User: My target is an HTH deoR-type domain-containing protein from Bacillales: MLPAERQQQILKWLEKEKTVTVSELSKRLDVSEMTIYRDIKPLIDQNKILKTSRGISFIQTSPILSQNCTYCYKDANTRHSVQLIKIDQTIEHNCCPHCGLLRYSDIEDQVSQIICKDFLSGTTISAKIAYYLIGADFHMNCCKPQAIVFESYKQIEQFQKGFGGSIFTFEEAISELKRRMKNPHSDHCSS

The starting design is a 64-residue minibinder: QSKEERLRELFKRLSEEGPEAFSKEEIKEYIALMKELYKQEKDEQRRQYLETLLNVFEYFERRQ

The two are predicted to dock like this:
């Protein structure tokens, strides 16, 4: 089971059961407790879940802030968020195009629509028809390697001229993110 | 036909046929439906869910 799949399953159990121990998660997922700790660490660091002697649970901060990224576990309520509308009528939220595209790749057969926001205008657009800039010298404060999404090819070219990076279509961007994730010191962009 | 049943039909059509299968009039009707469901809904997660769908269908309307 991939780390993202394991992390998702943990979150699904937390939503249903309210509290689950690390020992129980280790048993259910057939992985070490160290692996479970590694999987939940980002959510603990973001104060989205709490670990106590009774187990792990969601931290109740506000009704409106109940949405967590299903890939990285950070708060998904961001200007760069991605939504996956699933065929079972549920919606998953991802904090940025990096997470949204990789999550889509993991559950593609369950997804009806993938929706993102144009970087410049902030308007909702279909992720499948958007363009993606990867490797630009521009920091979005989101998951790395980052992908900056644009509806307009002309505007992504203008941004590329200013900040560098390579332009990808939807499927190409998924492939490129996966390639860079396998090689964390990736410098495959030409200089 | 109940409002919930209409929403289930929306998801079925969206999943099987995509957004291009909807006429501009149908998109407007579904937007109105989701606004009515939003006003009736007391659960915060369900309200956020309906608001997300509204944003998506307003995008589909603009693309028409």
């Amino acid at each position: 089971m991939l780390p993202a799949e394991r992390q998702q399953q943990i979150l699904k159990w937390l939503e249903k059961e309210k509290t689950v121990t690390v020992s129980e998660l280790s048993k259910r997922l057939d992985v070490s407790e160290m692996t479970i700790y590694r999987d939940i660490k980002p959510l603990i660091d973001q104060n989205k879940i709490l670990k106590t002697s009774r187990g792990i649970s969601f931290i109740q901060t506000s009704p409106i802030l109940s949405q967590n990224c299903t890939y990285c576990y950070k708060d998904a309520n961001t200007r760069h968020s991605v939504q996956l509308i699933k065929i079972d009528q549920t919606i998953e939220h991802n904090c940025c195009p990096h997470c949204g595209l990789l999550r889509y790749s993991d559950i593609e057969d369950q997804v009806s629509q993938i929706i993102c926001k144009d970087f410049l205008s902030g308007t909702t657009i279909s992720a499948k028809i958007a363009y993606y800039l990867i490797g630009a010298d521009f920091h979005m404060n989101c998951c790395k390697p980052q992908a900056i999404v644009f509806e307009s090819y002309k505007q992504i070219e203008q941004f590329q001229k200013g900040f560098g990076g390579s332009i990808f279509t939807f499927e190409e961007a998924i492939s490129e993110l996966k390639r860079r994730m396998k090689n964390p010191h990736s410098d495959h962009c030409s200089s | 036909q109940s409002k919930e049943e209409r929403l289930r039909e929306l998801f079925k059509r969206l999943s099987e046929e995509g957004p291009e299968a909807f006429s501009k009039e149908e998109i407007k009707e579904y937007i109105a439906l989701m606004k009515e469901l939003y006003k009736q809904e007391k659960d915060e997660q369900r309200r956020q869910y309906l608001e997300t769908l509204l944003n998506v269908f307003e995008y589909f309307e603009r693309r028409q």

How does it sit on the target?

Reply: Every structure and binding effect here is a computed prediction, with no measurement behind it. The binder lays helices 1 and 3 across target strands rich in isoleucine. From helix 1, Phe11 rests on target Ile85 and Gln89, Leu14 meets target Gln113, and Ser15 hydrogen-bonds to target Ser112. Along helix 3, Tyr49, Thr52 and Leu53 gather around target Ile91, Val56 covers target Ile85 and Ile115, and Tyr59 and Arg62 reach the target stretch from Thr124 to Ser126.

User: What does Arg8Gln/Ser15Thr do to the binder?

Reply: It gives a predicted gain and becomes the parent sequence, the base for further mutations. In helix 1, Gln8 hydrogen-bonds to target Gln89, which arginine only grazed. Thr15 keeps the bond to target Ser112 and packs there instead of on target Ile87. Binder Phe11 broadens its contacts, while Tyr49 and Leu53 lose some. The two mutations' contributions cannot be separated.

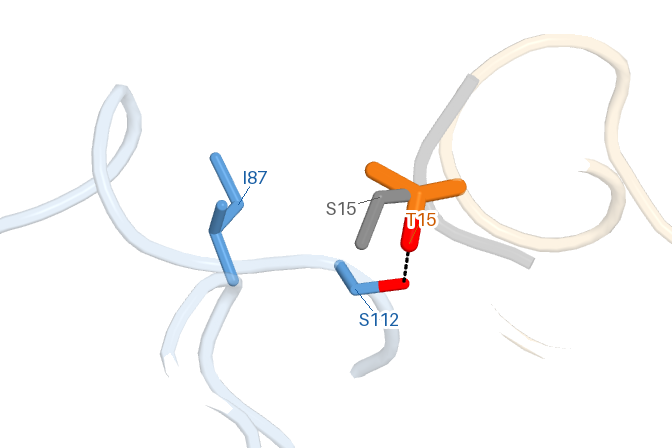
Ser15Thr beside target Ile87 and Ser112, with the old side chain gray, the new one orange and target residues blue. Here and below, any dashes link polar atoms that lie close in one sampled model; a bond that most other predictions lack is treated as absent in the text.

User: And Tyr59Gln, in helix 3?

Reply: This variant scores far below the parent sequence. There, the tyrosine lies against target Thr124, Ile125, Ser126 and Ile129 and hydrogen-bonds to target Glu151. With glutamine, no reliable binding pose emerges, suggesting that this parent depends on the ring's broad contact.

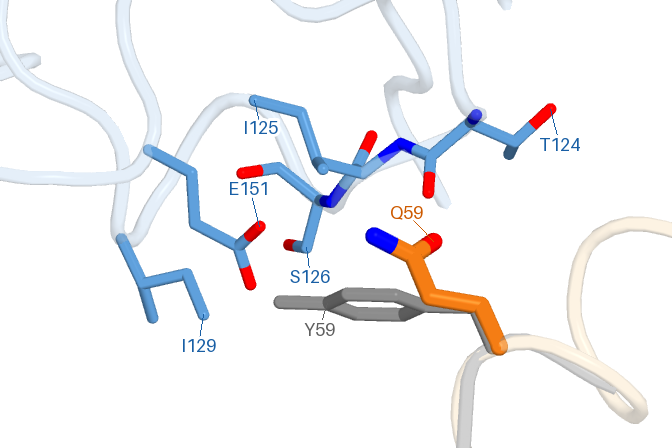
Tyr59Gln overlaid on the parent's pose, with target Thr124, Ile125, Ser126, Ile129 and Glu151.

User: How does Phe11Trp fare?

Reply: Predicted binding is weaker. Phe11 fits among target Ile85, Ile87, Gln89 and Ser112, whereas the variant cannot be placed with confidence. Tryptophan is also aromatic, but may be too bulky for that space.

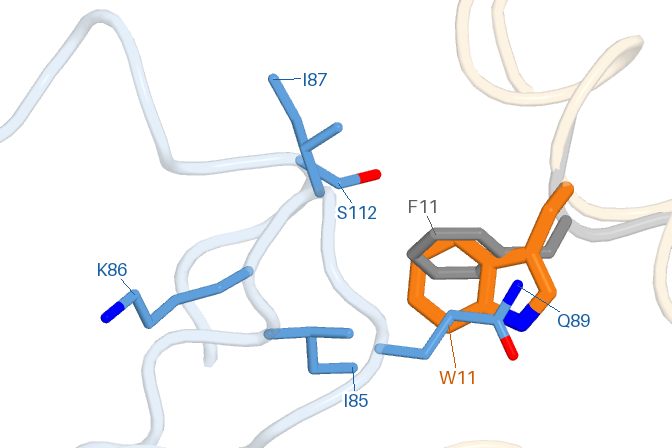
Phe11Trp overlaid on the parent's pose, near target Ile85, Ile87, Gln89 and Ser112.

User: What about Tyr59Leu?

Reply: It is a predicted loss, and the binder's placement becomes uncertain. Leucine is hydrophobic like target Ile125 and Ile129, but probably cannot replace the tyrosine's reach, and it has no hydroxyl for target Glu151.

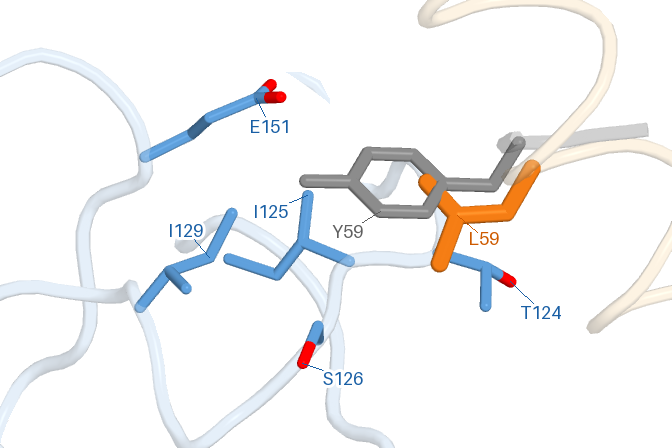
Tyr59Leu with target Thr124, Ile125, Ser126, Ile129 and Glu151.

User: What happens with Lys3Leu/Thr52Gly/Asn55Asp?

Reply: The modelled interface deteriorates sharply, leaving no dependable pose. In the parent sequence, Lys3 has no lasting target contact, Thr52 touches target Ile85 and Ile91, and Asn55 meets target Thr124. Glycine removes a packing side chain and may loosen helix 3, while aspartate brings charge to the interface, but no one mutation can be blamed.

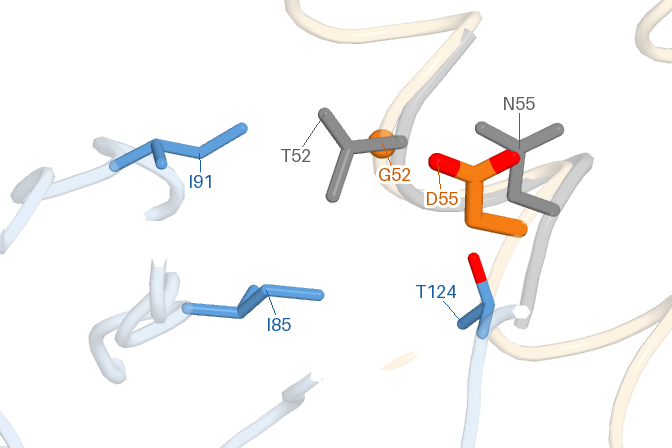
Thr52Gly and Asn55Asp overlaid on the parent's pose, with target Ile85, Ile91 and Thr124.

User: And Gln48Ile?

Reply: It is predicted to be neutral, so the parent sequence stays. Gln48, in helix 3, only brushes target Ser66, Gln67 and Ile91. Isoleucine settles against target Gln67 and the pose shifts. Binder Tyr49 gains a hydrogen bond to the backbone of target Gln89, while binder Gln8 loses its bond and Phe11 some packing. Such exchanges may cancel out.

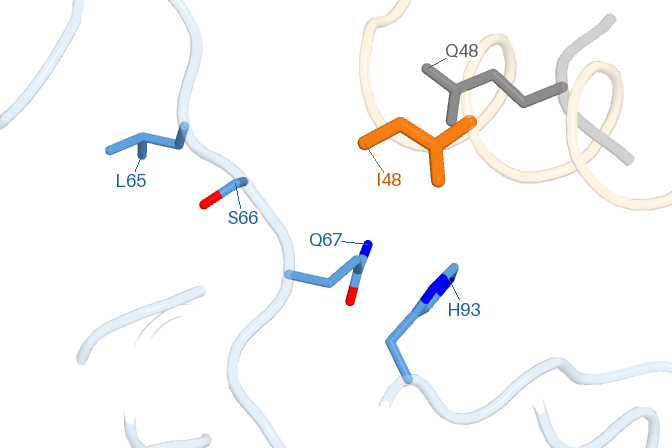
Gln48Ile with target Leu65, Ser66, Gln67 and His93.

User: What is the effect of Arg62Glu?

Reply: A large predicted loss, with no well-defined complex. Arg62 hydrogen-bonds from helix 3 to the backbone of target Thr124. Glutamate is shorter, oppositely charged and unable to donate a hydrogen bond, any of which could matter.

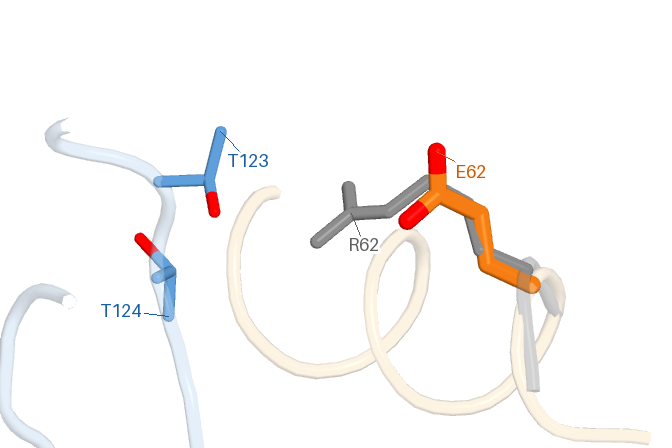
Arg62Glu overlaid on the parent's pose, with target Thr123 and Thr124.

User: How about Leu14Asn/Phe60Leu?

Reply: The pair is predicted to be strongly deleterious. Leu14 normally presses on target Gln113, which binder Phe60 just skims, and the variant has no trustworthy pose. Both mutations reduce hydrophobic bulk, so either could contribute.

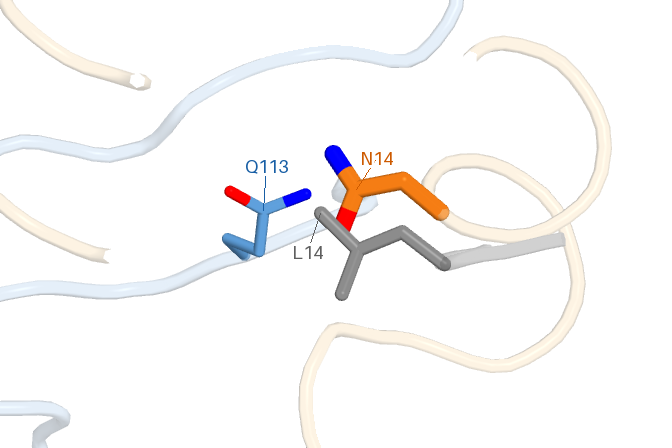
Leu14Asn beside target Gln113.

User: And Leu14Gln alone?

Reply: Predicted binding is much weaker, and the binder finds no settled position. Although target Gln113 is polar at its tip, leucine can pack along its carbon stem, a role that a polar replacement probably fills poorly.

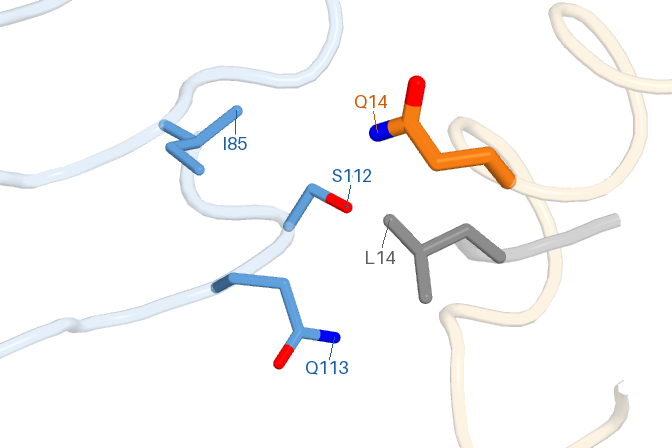
Leu14Gln with target Ile85, Ser112 and Gln113.

User: What does Leu14Gly do?

Reply: It also scores far below the parent sequence, without a reliable pose. Glycine leaves no side chain to meet target Gln113 and may destabilize helix 1. Taken together, these substitutions suggest that position 14 needs nonpolar bulk, for the interface, the fold or both.

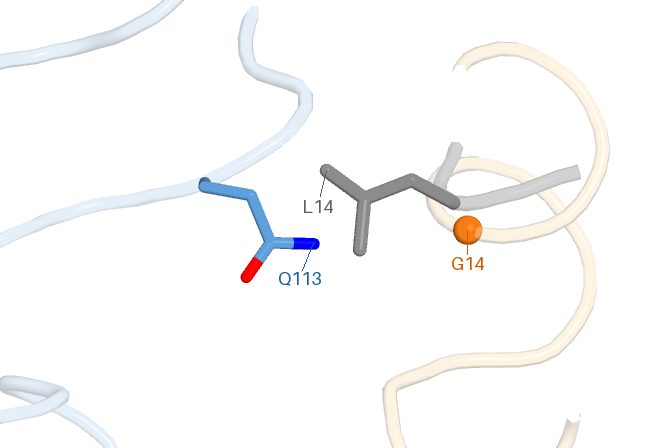
Leu14Gly overlaid on the parent's pose, beside target Gln113.

User: What about Phe60Tyr?

Reply: The modelled interface improves, and this variant becomes the parent sequence. Phe60 makes only glancing contact with target Gln113, while Tyr60 hydrogen-bonds to target Ser126. The added hydroxyl appears to give helix 3 a polar attachment without sacrificing the ring.

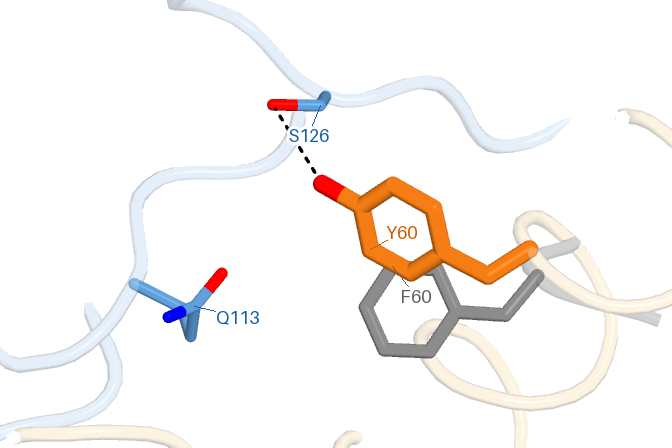
Phe60Tyr with target Gln113 and Ser126.

User: How does Gln8Arg/Leu53Val compare?

Reply: It brings a large predicted loss. Restoring arginine reduces the hydrogen bond with target Gln89 to a faint touch, and binder Phe11 loses its packing against target Ile87 and Gln89. Position 53 hardly reaches target Ile85 with either residue. This fits a useful role for Gln8, though valine, a poorer helix former, may share the responsibility.

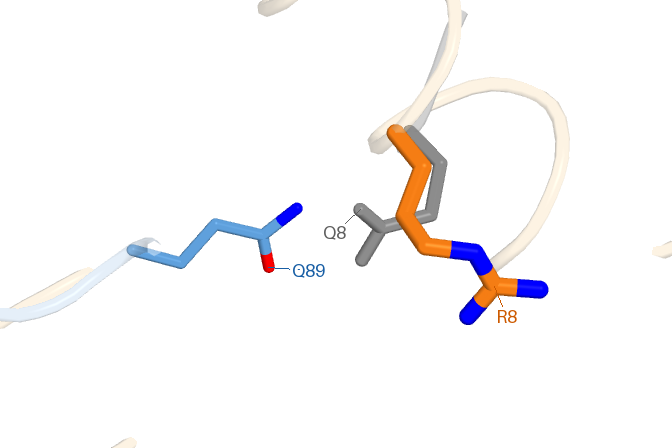
Gln8Arg beside target Gln89, with the old binder overlaid on the new pose.

User: What does Tyr59Gln do in the current parent sequence?

Reply: Here it is predicted to be beneficial, and it is carried forward. Gln59 retains contact with target Ile125 but gives up target Ser126, Ile129 and Glu151. Elsewhere, binder Gln48 gains a hydrogen bond to target His93 and binder Arg62 packs against target Thr123, while binder Asn55 leaves target Thr124.

The parent in which this mutation scores so poorly differs only by having Phe60. Tyr60 may therefore hold this end of the helix well enough to make the neighbouring ring dispensable.

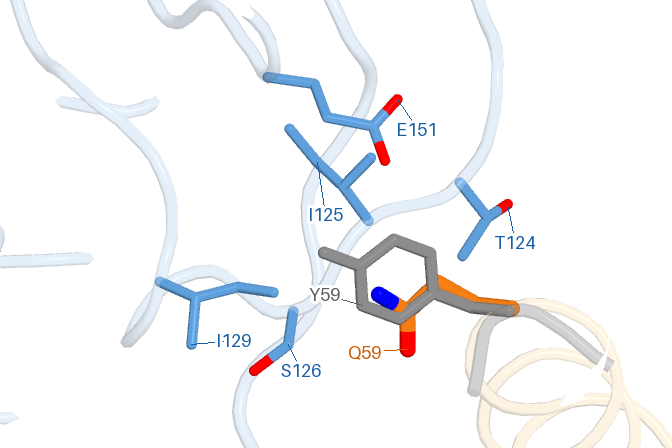
Tyr59Gln with target Thr124, Ile125, Ser126, Ile129 and Glu151.

User: And Thr52Ser?

Reply: The variant scores below the parent sequence. Serine keeps contact with target Ile85 and adds a hydrogen bond to target Gln83, but loses target Ile91. The pose shifts, and binder Arg62 comes away from target Thr123. In this setting, the new bond apparently does not repay the loss of threonine's methyl group.

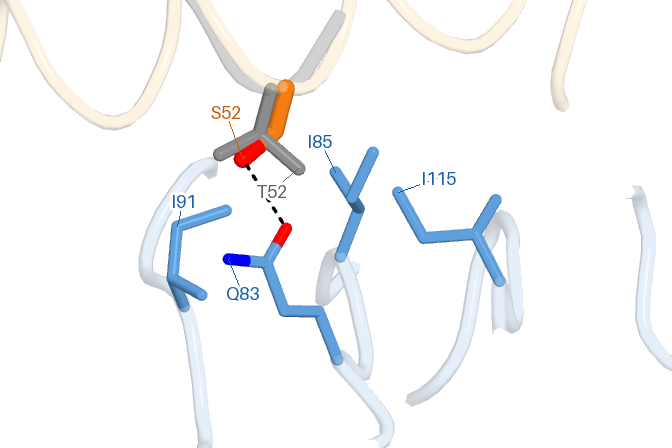
Thr52Ser with target Gln83, Ile85, Ile91 and Ile115.

User: What happens with Gln48Met/Leu53Phe?

Reply: Predicted binding is far weaker, with no convincing arrangement of the complex. Gln48 now lies against target Ile91 and hydrogen-bonds to target His93, a bond methionine is ill suited to keep. Leu53 lightly touches target Ile85, and phenylalanine might crowd that region. Either helix 3 mutation could be responsible.

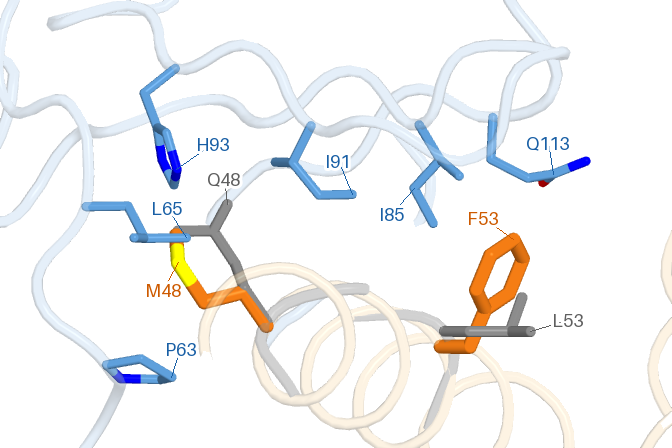
Gln48Met/Leu53Phe overlaid on the parent's pose, with target residues including Ile85, Ile91 and His93.

User: How about Leu10Met/Met34Leu/Thr52Ser?

Reply: This is a predicted gain, and all three mutations enter the parent sequence. Ser52 again bonds to target Gln83 and keeps target Ile85 while losing Ile91, and binder Arg63 loses a salt bridge to target Glu151. Binder positions 10 and 34, in helices 1 and 2, have no persistent target contact before or after, so the contacts do not explain the gain. Since Thr52Ser alone is deleterious, one or both companions seem to help, perhaps through the binder's internal packing.

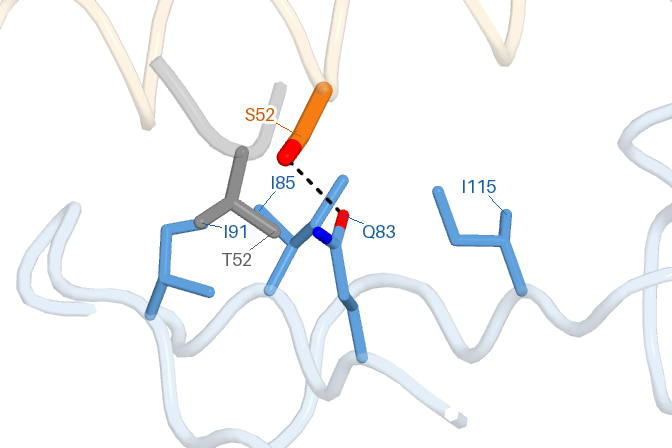
Thr52Ser among target Gln83, Ile85, Ile91 and Ile115.

User: And Tyr49Gln/Arg62Ser?

Reply: The modelled interface deteriorates greatly, and the pose is unresolved. Tyr49 covers target Ile85, Gln89 and Ile91. Arg62 touches target Thr123, bonds to the backbone of target Thr124 and forms a salt bridge with target Glu151. The smaller replacements probably loosen both ends of helix 3, though their separate costs are unknown.

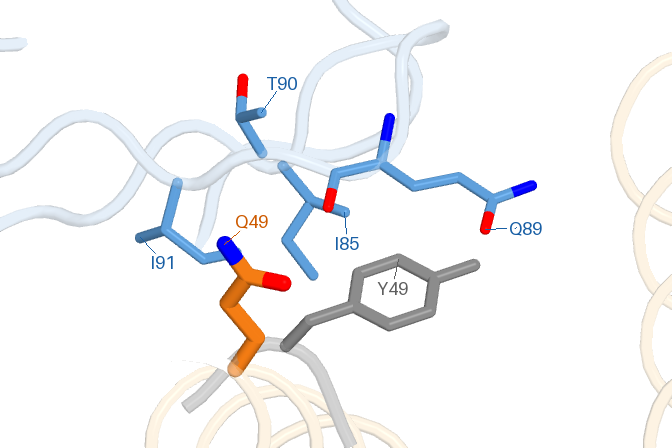
Tyr49Gln overlaid on the parent's pose, with target Ile85, Gln89, Thr90 and Ile91.

User: Which design comes out best overall?

Reply: The one carrying Arg8Gln/Leu10Met/Ser15Thr/Met34Leu/Thr52Ser/Tyr59Gln/Phe60Tyr, which scores far above the start and has a confidently predicted interface.

Its sequence is: QSKEERLQEMFKRLTEEGPEAFSKEEIKEYIALLKELYKQEKDEQRRQYLESLLNVFEQYERRQ

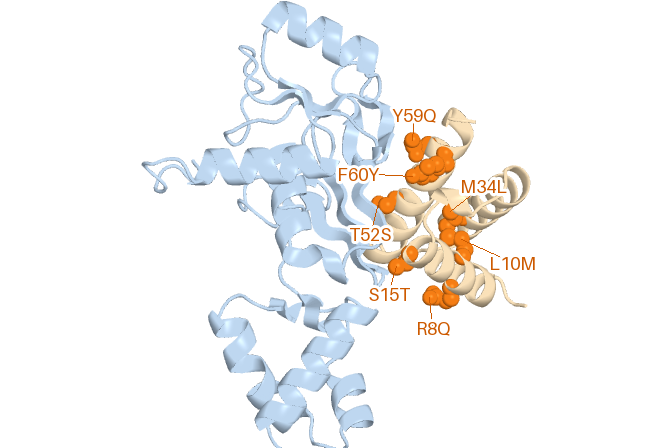
The whole final complex, with the target pale blue, the binder pale orange and side chains that differ from the start as orange spheres.

User: What does this target want from a binder?

Reply: The predictions favor nonpolar cover for its strand isoleucines, bordered by hydrogen bonds. On binder helix 1, that means phenylalanine at 11 over target Ile85 and Ile87, leucine at 14 against target Gln113, and the neutral polar Gln8 and Thr15 for target Gln89 and Ser112.

On helix 3, the favored design has aromatic Tyr49 over target Ile85 and Ile91, aliphatic Leu53 and Val56 against target Ile85 and Gln113, and Gln48 bonding to target His93. The long, positive Arg62 reaches target Thr124 and Glu151. Tyrosine is preferred at binder position 60, although its bond to target Ser126 is not among the final contacts. Two binder choices depend on context: Gln59 is favored only with Tyr60, and Ser52 only alongside Met10 and Leu34.

The predictions argue against tryptophan at binder position 11, a polar residue or glycine at 14, and negative charge at 62. Combinations that put glycine at 52, replace Leu53, or remove Tyr49 and Arg62 together are also disfavored.